# Mutational analysis of a minibinder against precorrin-2 dehydrogenase

A serine in a short loop between helices marks the otherwise largely helical site studied here on precorrin-2 dehydrogenase from Priestia megaterium. All structures and changes in binding described below were predicted, not measured.

Target sequence: MYTVMLDLKGRSVLVVGGGTIATRRIKGFLQEGAAITVVAPTVSAEINEWEAKGQLRVKRKKVGEEDLLNVFFIVVATNDQAVNKFVKQHIKNDQLVNMASSFSDGNIQIPAQFSRGRLSLAISTDGASPLLTKRIKEDLSSNYDESYTQYTQFLYECRVLIHRLNVSKSRKHELLTEIIDDQYRLSLVKQREFLQQIEKYK

Starting minibinder, 91 residues: GGKNIKLKLQIKKPLSEQGKQLLRDVLAGFEQEARENESGEVDQAFVDRLEAHAAQALIRAKKSGMPLEEIKNLRWELMDLLARFIAAARQ

Predicted starting complex, target first:
């Protein structure tokens, strides 16, 4: 299994199913700016609310072959084996498919994951132990706590500014290395002082 | 001895009412820290206590589901508020 980060902004995503699994997946896709269509006979209240706000489309029916056309990423979020078999039979080789009820039937796995602003972490044991995956995620979530949300924004801002400086490549590396430190992660004062220092190089 | 420092919030970035309230709460916390700072000195311990107020506000913002774009603005406002308050405390 090869690990990638997909850019779903503006990409067509089909969610087959309208229950709890579908609801959790859609929440993530909405944050990524995906163009979401849901196909299910019935959908959760949350999915109805997102449709009412214009954030996604809902087709209230069983999935058909026509629904799979021109879809970049297909997420089968149902335990219905007939639906899973139907989708598997009609997907094209260039489509990405996640099958929530079958570990091996799709070509995309959605790992355990969390984010802290610009920091994204994904953990998978490739089906070996969901319990181990959960434990590792909990450990990493504790170690990379919510302070990383604002800290990674600081790092990004510094990277943009440092790349524009008229200084040597070696000096740019030193500056980028300096800010990888808890003194900056834990202090908005230190972050501001560094940003002011960088502005003086302009 | 402790100081009575009053700063006016001058919010420059777009914030929701929740974001504005977080800033007001942080400023009130800063004012209390200055009153309780018996030495009157702006040492690292005093600055660290101010930083803790700002850090808690950002954690509460994230936990409440505030959009990341607004958290970015809140961070900027907190950074500015810290700098201005520290400068006022040193005078």

That serine, target Ser187, faced binder helix 2, which shared the interface with helix 3. Below, residues numbered up to 91 belong to the binder and higher numbers to the target. Each mutant was made from, and compared with, the best design so far, called the reference.

## 1. Glu51 to Asp

Glu51 to Asp weakened predicted binding and was not kept. In helix 2, the shorter acid retained the hydrogen bonds to target Ser187 and the backbone of Leu188 and Val189. Elsewhere, binder Leu58 gained contact with Leu188 while Met79 lost Leu195, among other shifts that did not clearly explain the result.

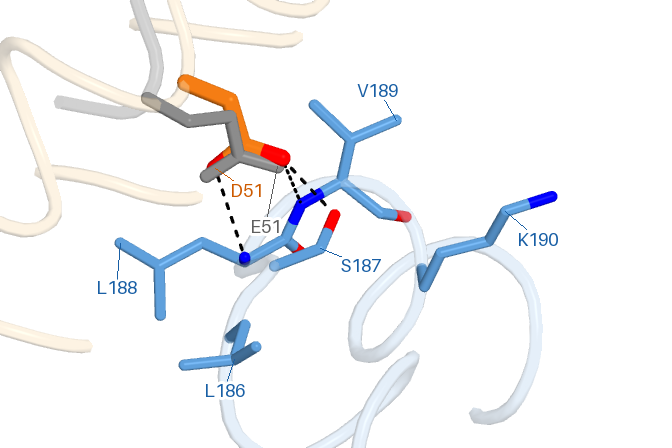
Glu51 to Asp beside target Ser187, Leu188 and Val189, with the old side chain gray, the new one orange and target residues blue. Each close-up shows one of several predicted models, with close polar atoms joined by dashes; the discussion ignores those that don't recur across predictions.

## 2. Glu51 to Asp and Lys72 to Ala

For Glu51 to Asp with Lys72 to Ala, the prediction was that binding improved. Asp51 kept its hydrogen bonds, and Ala72 in helix 3 touched target Gln153, as lysine had. Comparison with mutant 1 assigned the gain to alanine, suggesting that a small, uncharged side chain suited this spot. This mutant became the reference.

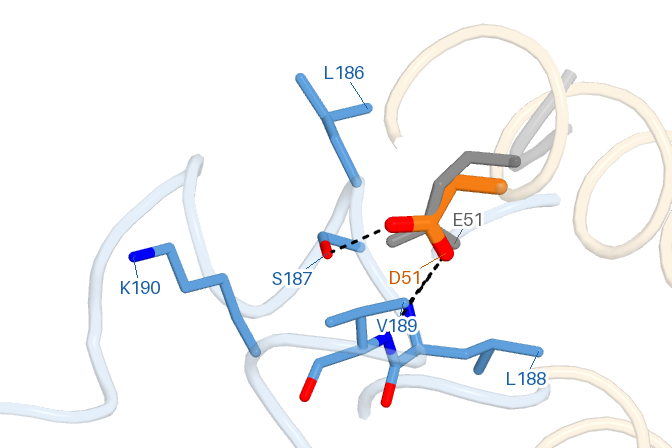
Glu51 to Asp with target Leu186 through Lys190.

## 3. Ala83 to Tyr

Against Ala83 to Tyr, the reference remained the better predicted binder. Both side chains met target Arg192 from helix 3, while binder Ile59 lost contact with Glu146. The ring found no new partner and may have been too bulky.

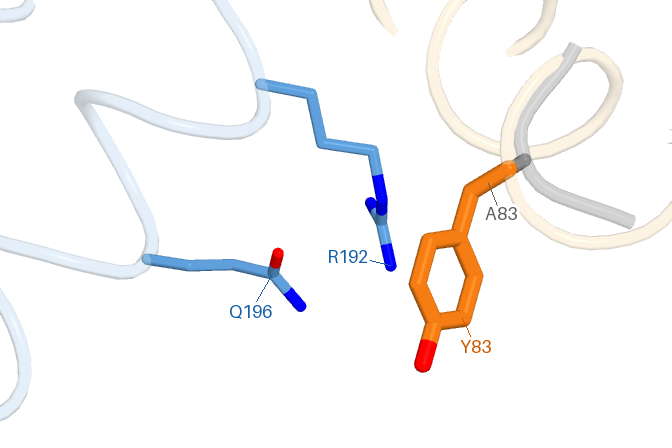
Ala83 to Tyr near target Arg192 and Gln196.

## 4. Val47 to Ile and Ala83 to Trp

Once Val47 to Ile and Ala83 to Trp were introduced, the design became a weaker predicted binder. Position 47 in helix 2 still touched target Val189, and position 83 still touched Arg192. That arginine gained a salt bridge to binder Asp80 but lost contact with Met79. The indole may have disturbed local packing, although this pair alone could not assign the cost.

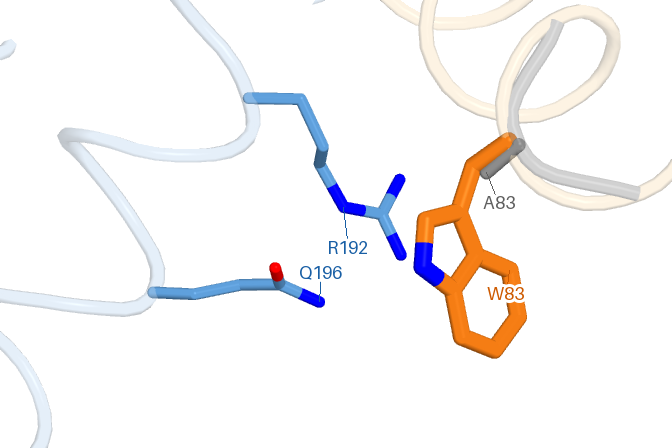
Ala83 to Trp near target Arg192 and Gln196.

## 5. Ala55 to Val

Ala55 to Val strengthened predicted binding and was carried forward. Alanine in helix 2 had made no consistent target contact, whereas valine grazed Leu186, Ser187 and Leu188, perhaps filling a small gap. Binder Trp76 also gained a hydrogen bond to Glu157 and contact with Leu195, so some benefit may have been indirect.

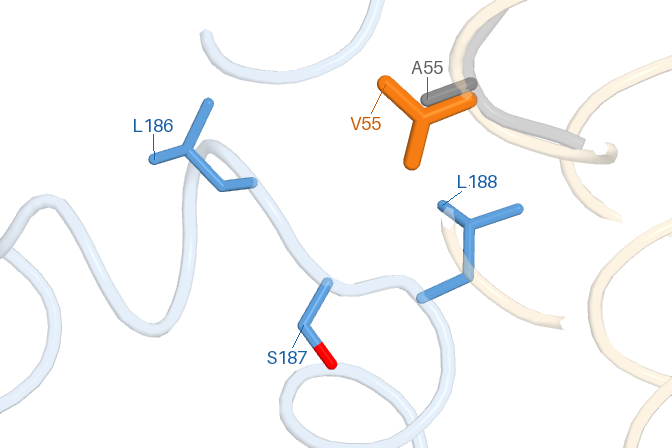
Ala55 to Val beside target Leu186, Ser187 and Leu188.

## 6. Val47 to Ile

For Val47 to Ile, computed binding held about steady, and valine stayed. Either side chain rested against target Val189, so the extra carbon apparently added little. This pointed to Trp83 as the likelier liability in mutant 4.

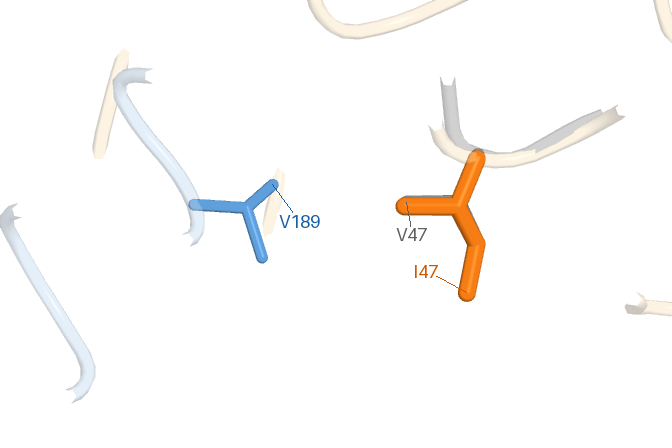
Val47 to Ile beside target Val189.

## 7. Trp76 to Gln

Trp76 to Gln left the reference as the better predicted binder. Glutamine in helix 3 preserved the hydrogen bond to target Glu157 but not the ring's packing against Glu157 and Leu195. Binder Ala72 and Met79 also lost contact with Gln153 and Leu195, respectively, so the cost may have come from looser seating of these neighbours.

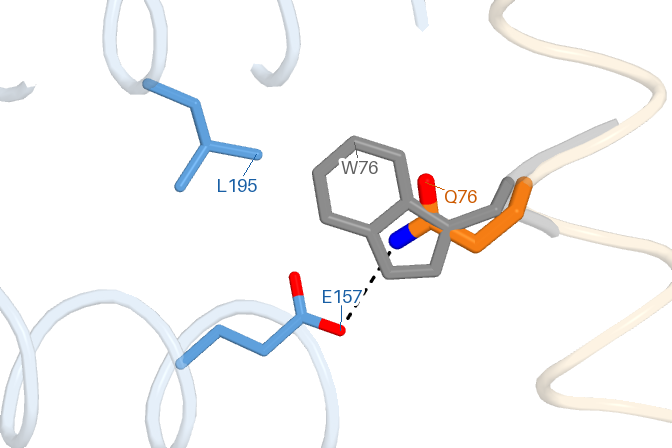
Trp76 to Gln with target Glu157 and Leu195.

## 8. Lys62 to Asn and Arg75 to Met

With Lys62 to Asn and Arg75 to Met in place, the modelled binder became weaker. Asn62 in helix 2 traded a salt bridge with target Glu146 for a hydrogen bond to Thr149. Met75 in helix 3 still lay against Gln150 and Phe154, but lacked arginine's salt bridge to Glu157 and hydrogen bond to Gln191. Nonpolar contact alone may have been insufficient at position 75, though neither mutation was isolated.

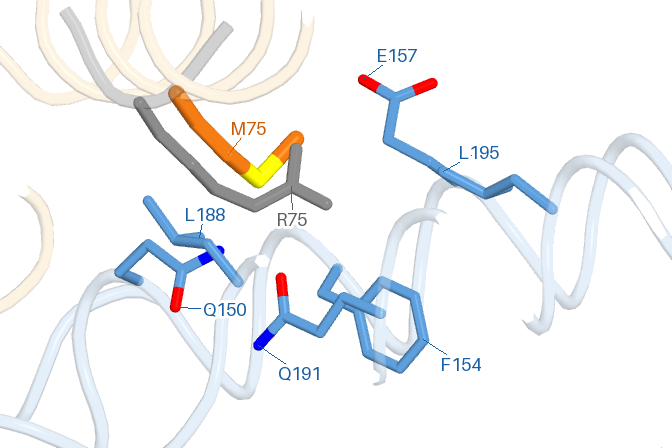
Arg75 to Met among target Gln150, Phe154, Glu157 and Gln191.

## 9. Val47 to Tyr and Ala83 to Gln

Val47 to Tyr with Ala83 to Gln greatly weakened predicted binding. The original small side chains had touched target Val189 and Arg192, respectively. Crowding was plausible, but the mutant could not be placed reliably on the target, leaving no new contacts to interpret.

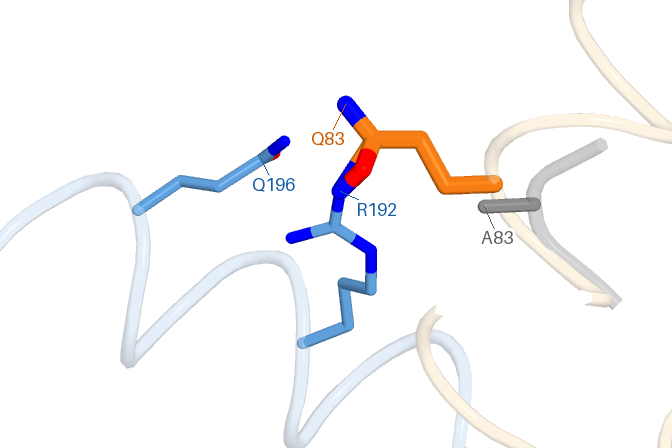
Ala83 to Gln with target Arg192 and Gln196.

## 10. Ala72 to Leu

The prediction for Ala72 to Leu was that binding deteriorated. Leucine still touched target Gln153, but binder Lys62 lost its salt bridge to Glu146 and Trp76 its hydrogen bond to Glu157. Since both leucine and lysine fared worse than alanine, size probably mattered here, whatever the charge.

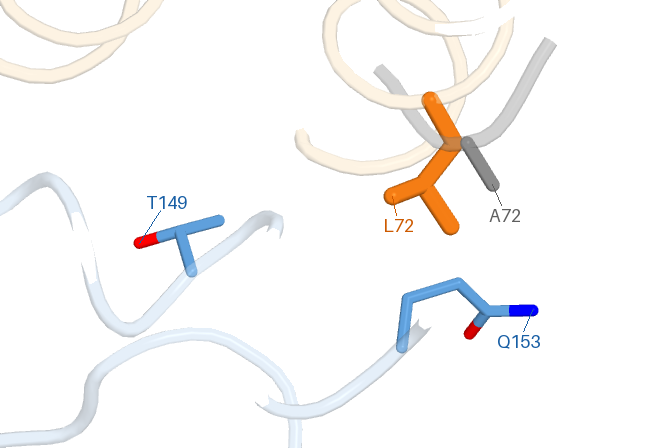
Ala72 to Leu near target Thr149 and Gln153.

## 11. Lys62 to Tyr and Arg75 to Val

Against Lys62 to Tyr with Arg75 to Val, the reference was by far the better predicted binder. Tyr62 hydrogen-bonded to target Gln150 but gave up the bridge to Glu146. Val75 reached only Gln150, losing Phe154, Glu157 and Gln191. Valine was probably too short and nonpolar to replace arginine, although tyrosine may have shared the blame.

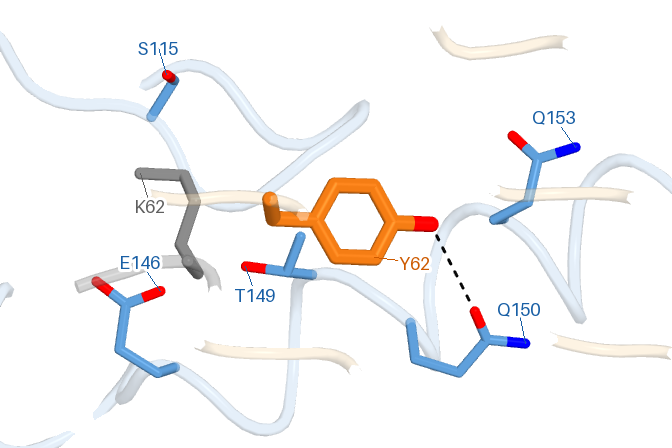
Lys62 to Tyr near target Glu146, Thr149 and Gln150.

## 12. Val55 to Met and Arg75 to Gly

Once Val55 to Met and Arg75 to Gly were introduced, the design was expected to bind far more weakly. Met55 made fuller contact with target Leu186 and Leu188 than valine had, but Gly75 retained none of arginine's interactions. Glycine also tends to destabilize helices, making it the likelier, though unproven, cause.

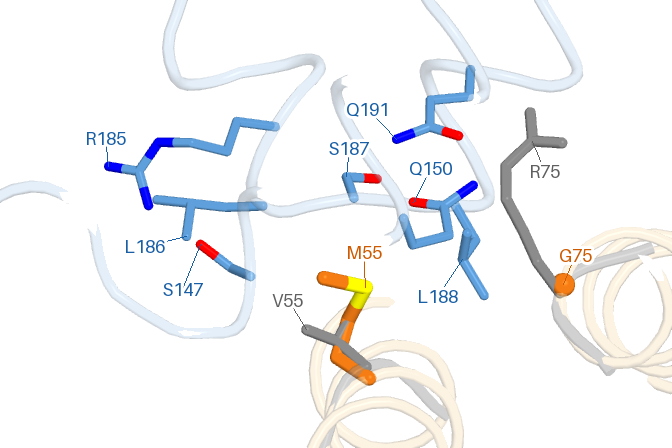
Arg75 to Gly and Val55 to Met with target Gln150, Leu186, Leu188 and Gln191.

## 13. Ile59 to Gln and Lys62 to Tyr

Ile59 to Gln with Lys62 to Tyr sharply weakened computed binding. In helix 2, glutamine only brushed target Glu146 and Ser147, where isoleucine had sat closely. Tyr62 reached Arg116 and the Ser115 backbone but formed no salt bridge, and binder Trp76 lost its target contacts. Together, the mutations may have unsettled how the helices lay on the target.

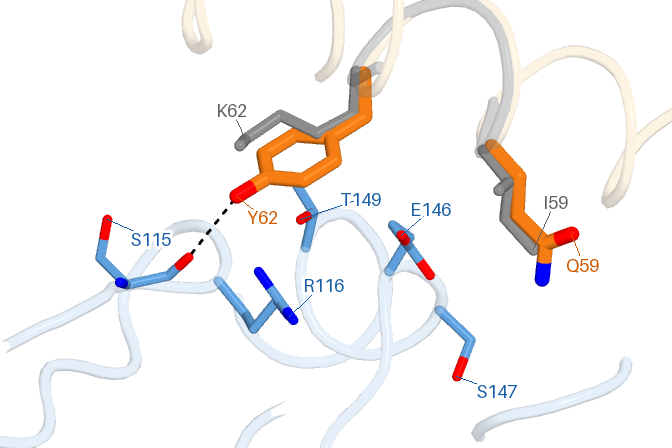
Lys62 to Tyr and Ile59 to Gln with target Ser115, Arg116, Glu146 and Ser147.

## 14. Asp51 to Asn and Ala72 to Asp

For Asp51 to Asn with Ala72 to Asp, predicted binding declined. Asn51 bonded to the backbone of target Leu186 and Leu188 but lost the hydrogen bonds to Ser187 and Val189. Asp72 still met Gln153 while bringing a negative charge near Glu157. Either the altered bonding or charge repulsion could have been responsible.

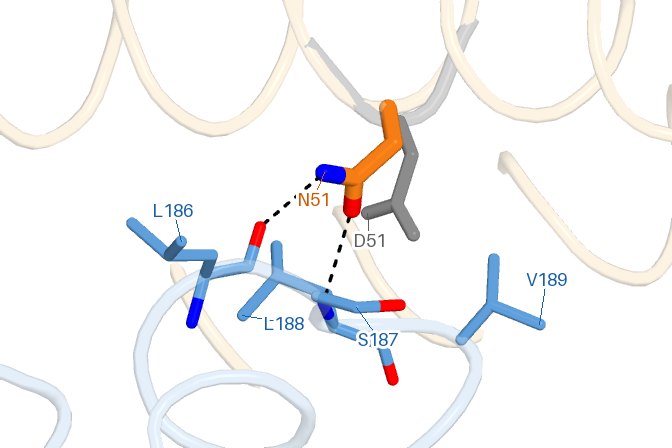
Asp51 to Asn beside target Leu186 through Val189.

## 15. Lys62 to Ala and Trp76 to Ala

With Lys62 to Ala and Trp76 to Ala, the reference was outperformed in predicted binding, and both mutations were kept. Ala62 still touched target Glu146 and Thr149 without the salt bridge, while Ala76 gave up contact with Glu157 and Leu195. These losses did not explain the gain. Alanine's preference for helices may have helped, but neither mutation could be credited alone.

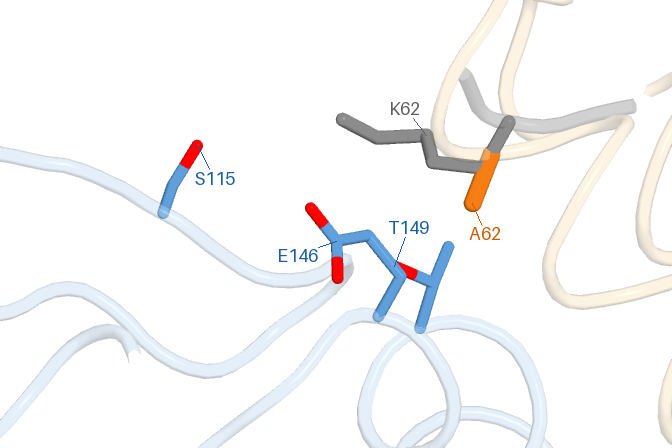
Lys62 to Ala with target Ser115, Glu146 and Thr149.

## 16. Asp51 to Phe and Ile59 to Tyr

After Asp51 to Phe and Ile59 to Tyr, the design became a much weaker predicted binder. No dependable arrangement of the complex emerged, so the cause was uncertain. A phenyl ring could not reproduce aspartate's hydrogen bonds around target Ser187, and tyrosine may have crowded Glu146 and Ser147.

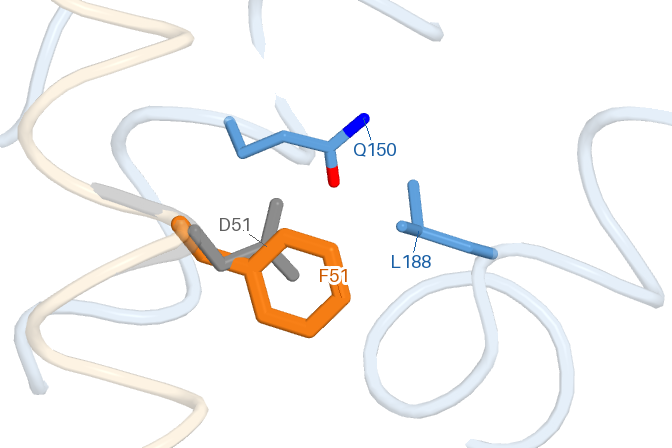
Asp51 to Phe with target Gln150 and Leu188, the old binder superimposed on the new pose.

## 17. Val47 to Ile

Val47 to Ile, made in the updated reference, left predicted binding essentially unchanged and was not kept. Both side chains only skimmed target Val189. Binder Arg75 gained contact with Gln150 and Leu188, without evident benefit.

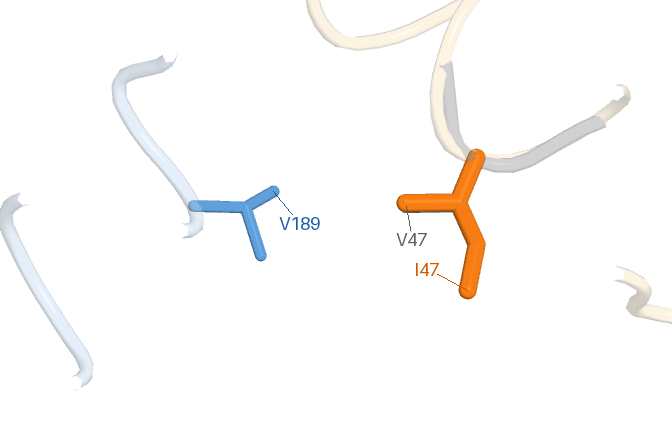
Val47 to Ile next to target Val189.

## The final design and the target's preferences

Mutant 15 was the best overall, with a confidently modelled interface and far better predicted binding than the start. It carried Glu51 to Asp, Ala55 to Val, Lys62 to Ala, Lys72 to Ala and Trp76 to Ala.

Final sequence: GGKNIKLKLQIKKPLSEQGKQLLRDVLAGFEQEARENESGEVDQAFVDRLDAHAVQALIRAAKSGMPLEEIANLRAELMDLLARFIAAARQ

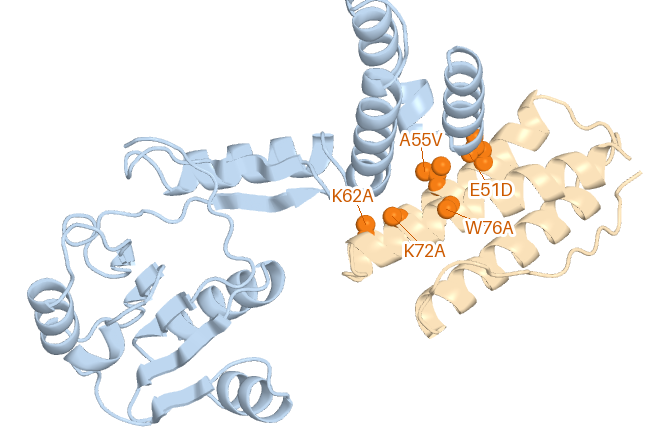
The final complex, with the target pale blue, the binder pale orange and side chains that differ from the start as orange spheres.

The predictions favored two polar anchors on the binder. An acid at position 51 hydrogen-bonded to target Ser187 and the adjoining backbone, although aspartate by itself fared worse than glutamate. Arg75 combined contact with Phe154, a salt bridge to Glu157 and a hydrogen bond to Gln191. Every mutant lacking either anchor lost ground, though each also carried a second mutation.

Around these anchors, the predictions favored modest nonpolar side chains: valine at 55, alanine at 72 and 83, and alanines at 62 and 76 as a pair. Ile59 was best retained, and position 47 accepted valine or isoleucine. Leu58, Met79 and Leu82 supplied further packing but were never varied. The models argued against bulk at 72 or 83 and glutamine at 76 and, from paired mutations only, against an acid at 72 and aromatic rings at 47, 51, 59 or 62.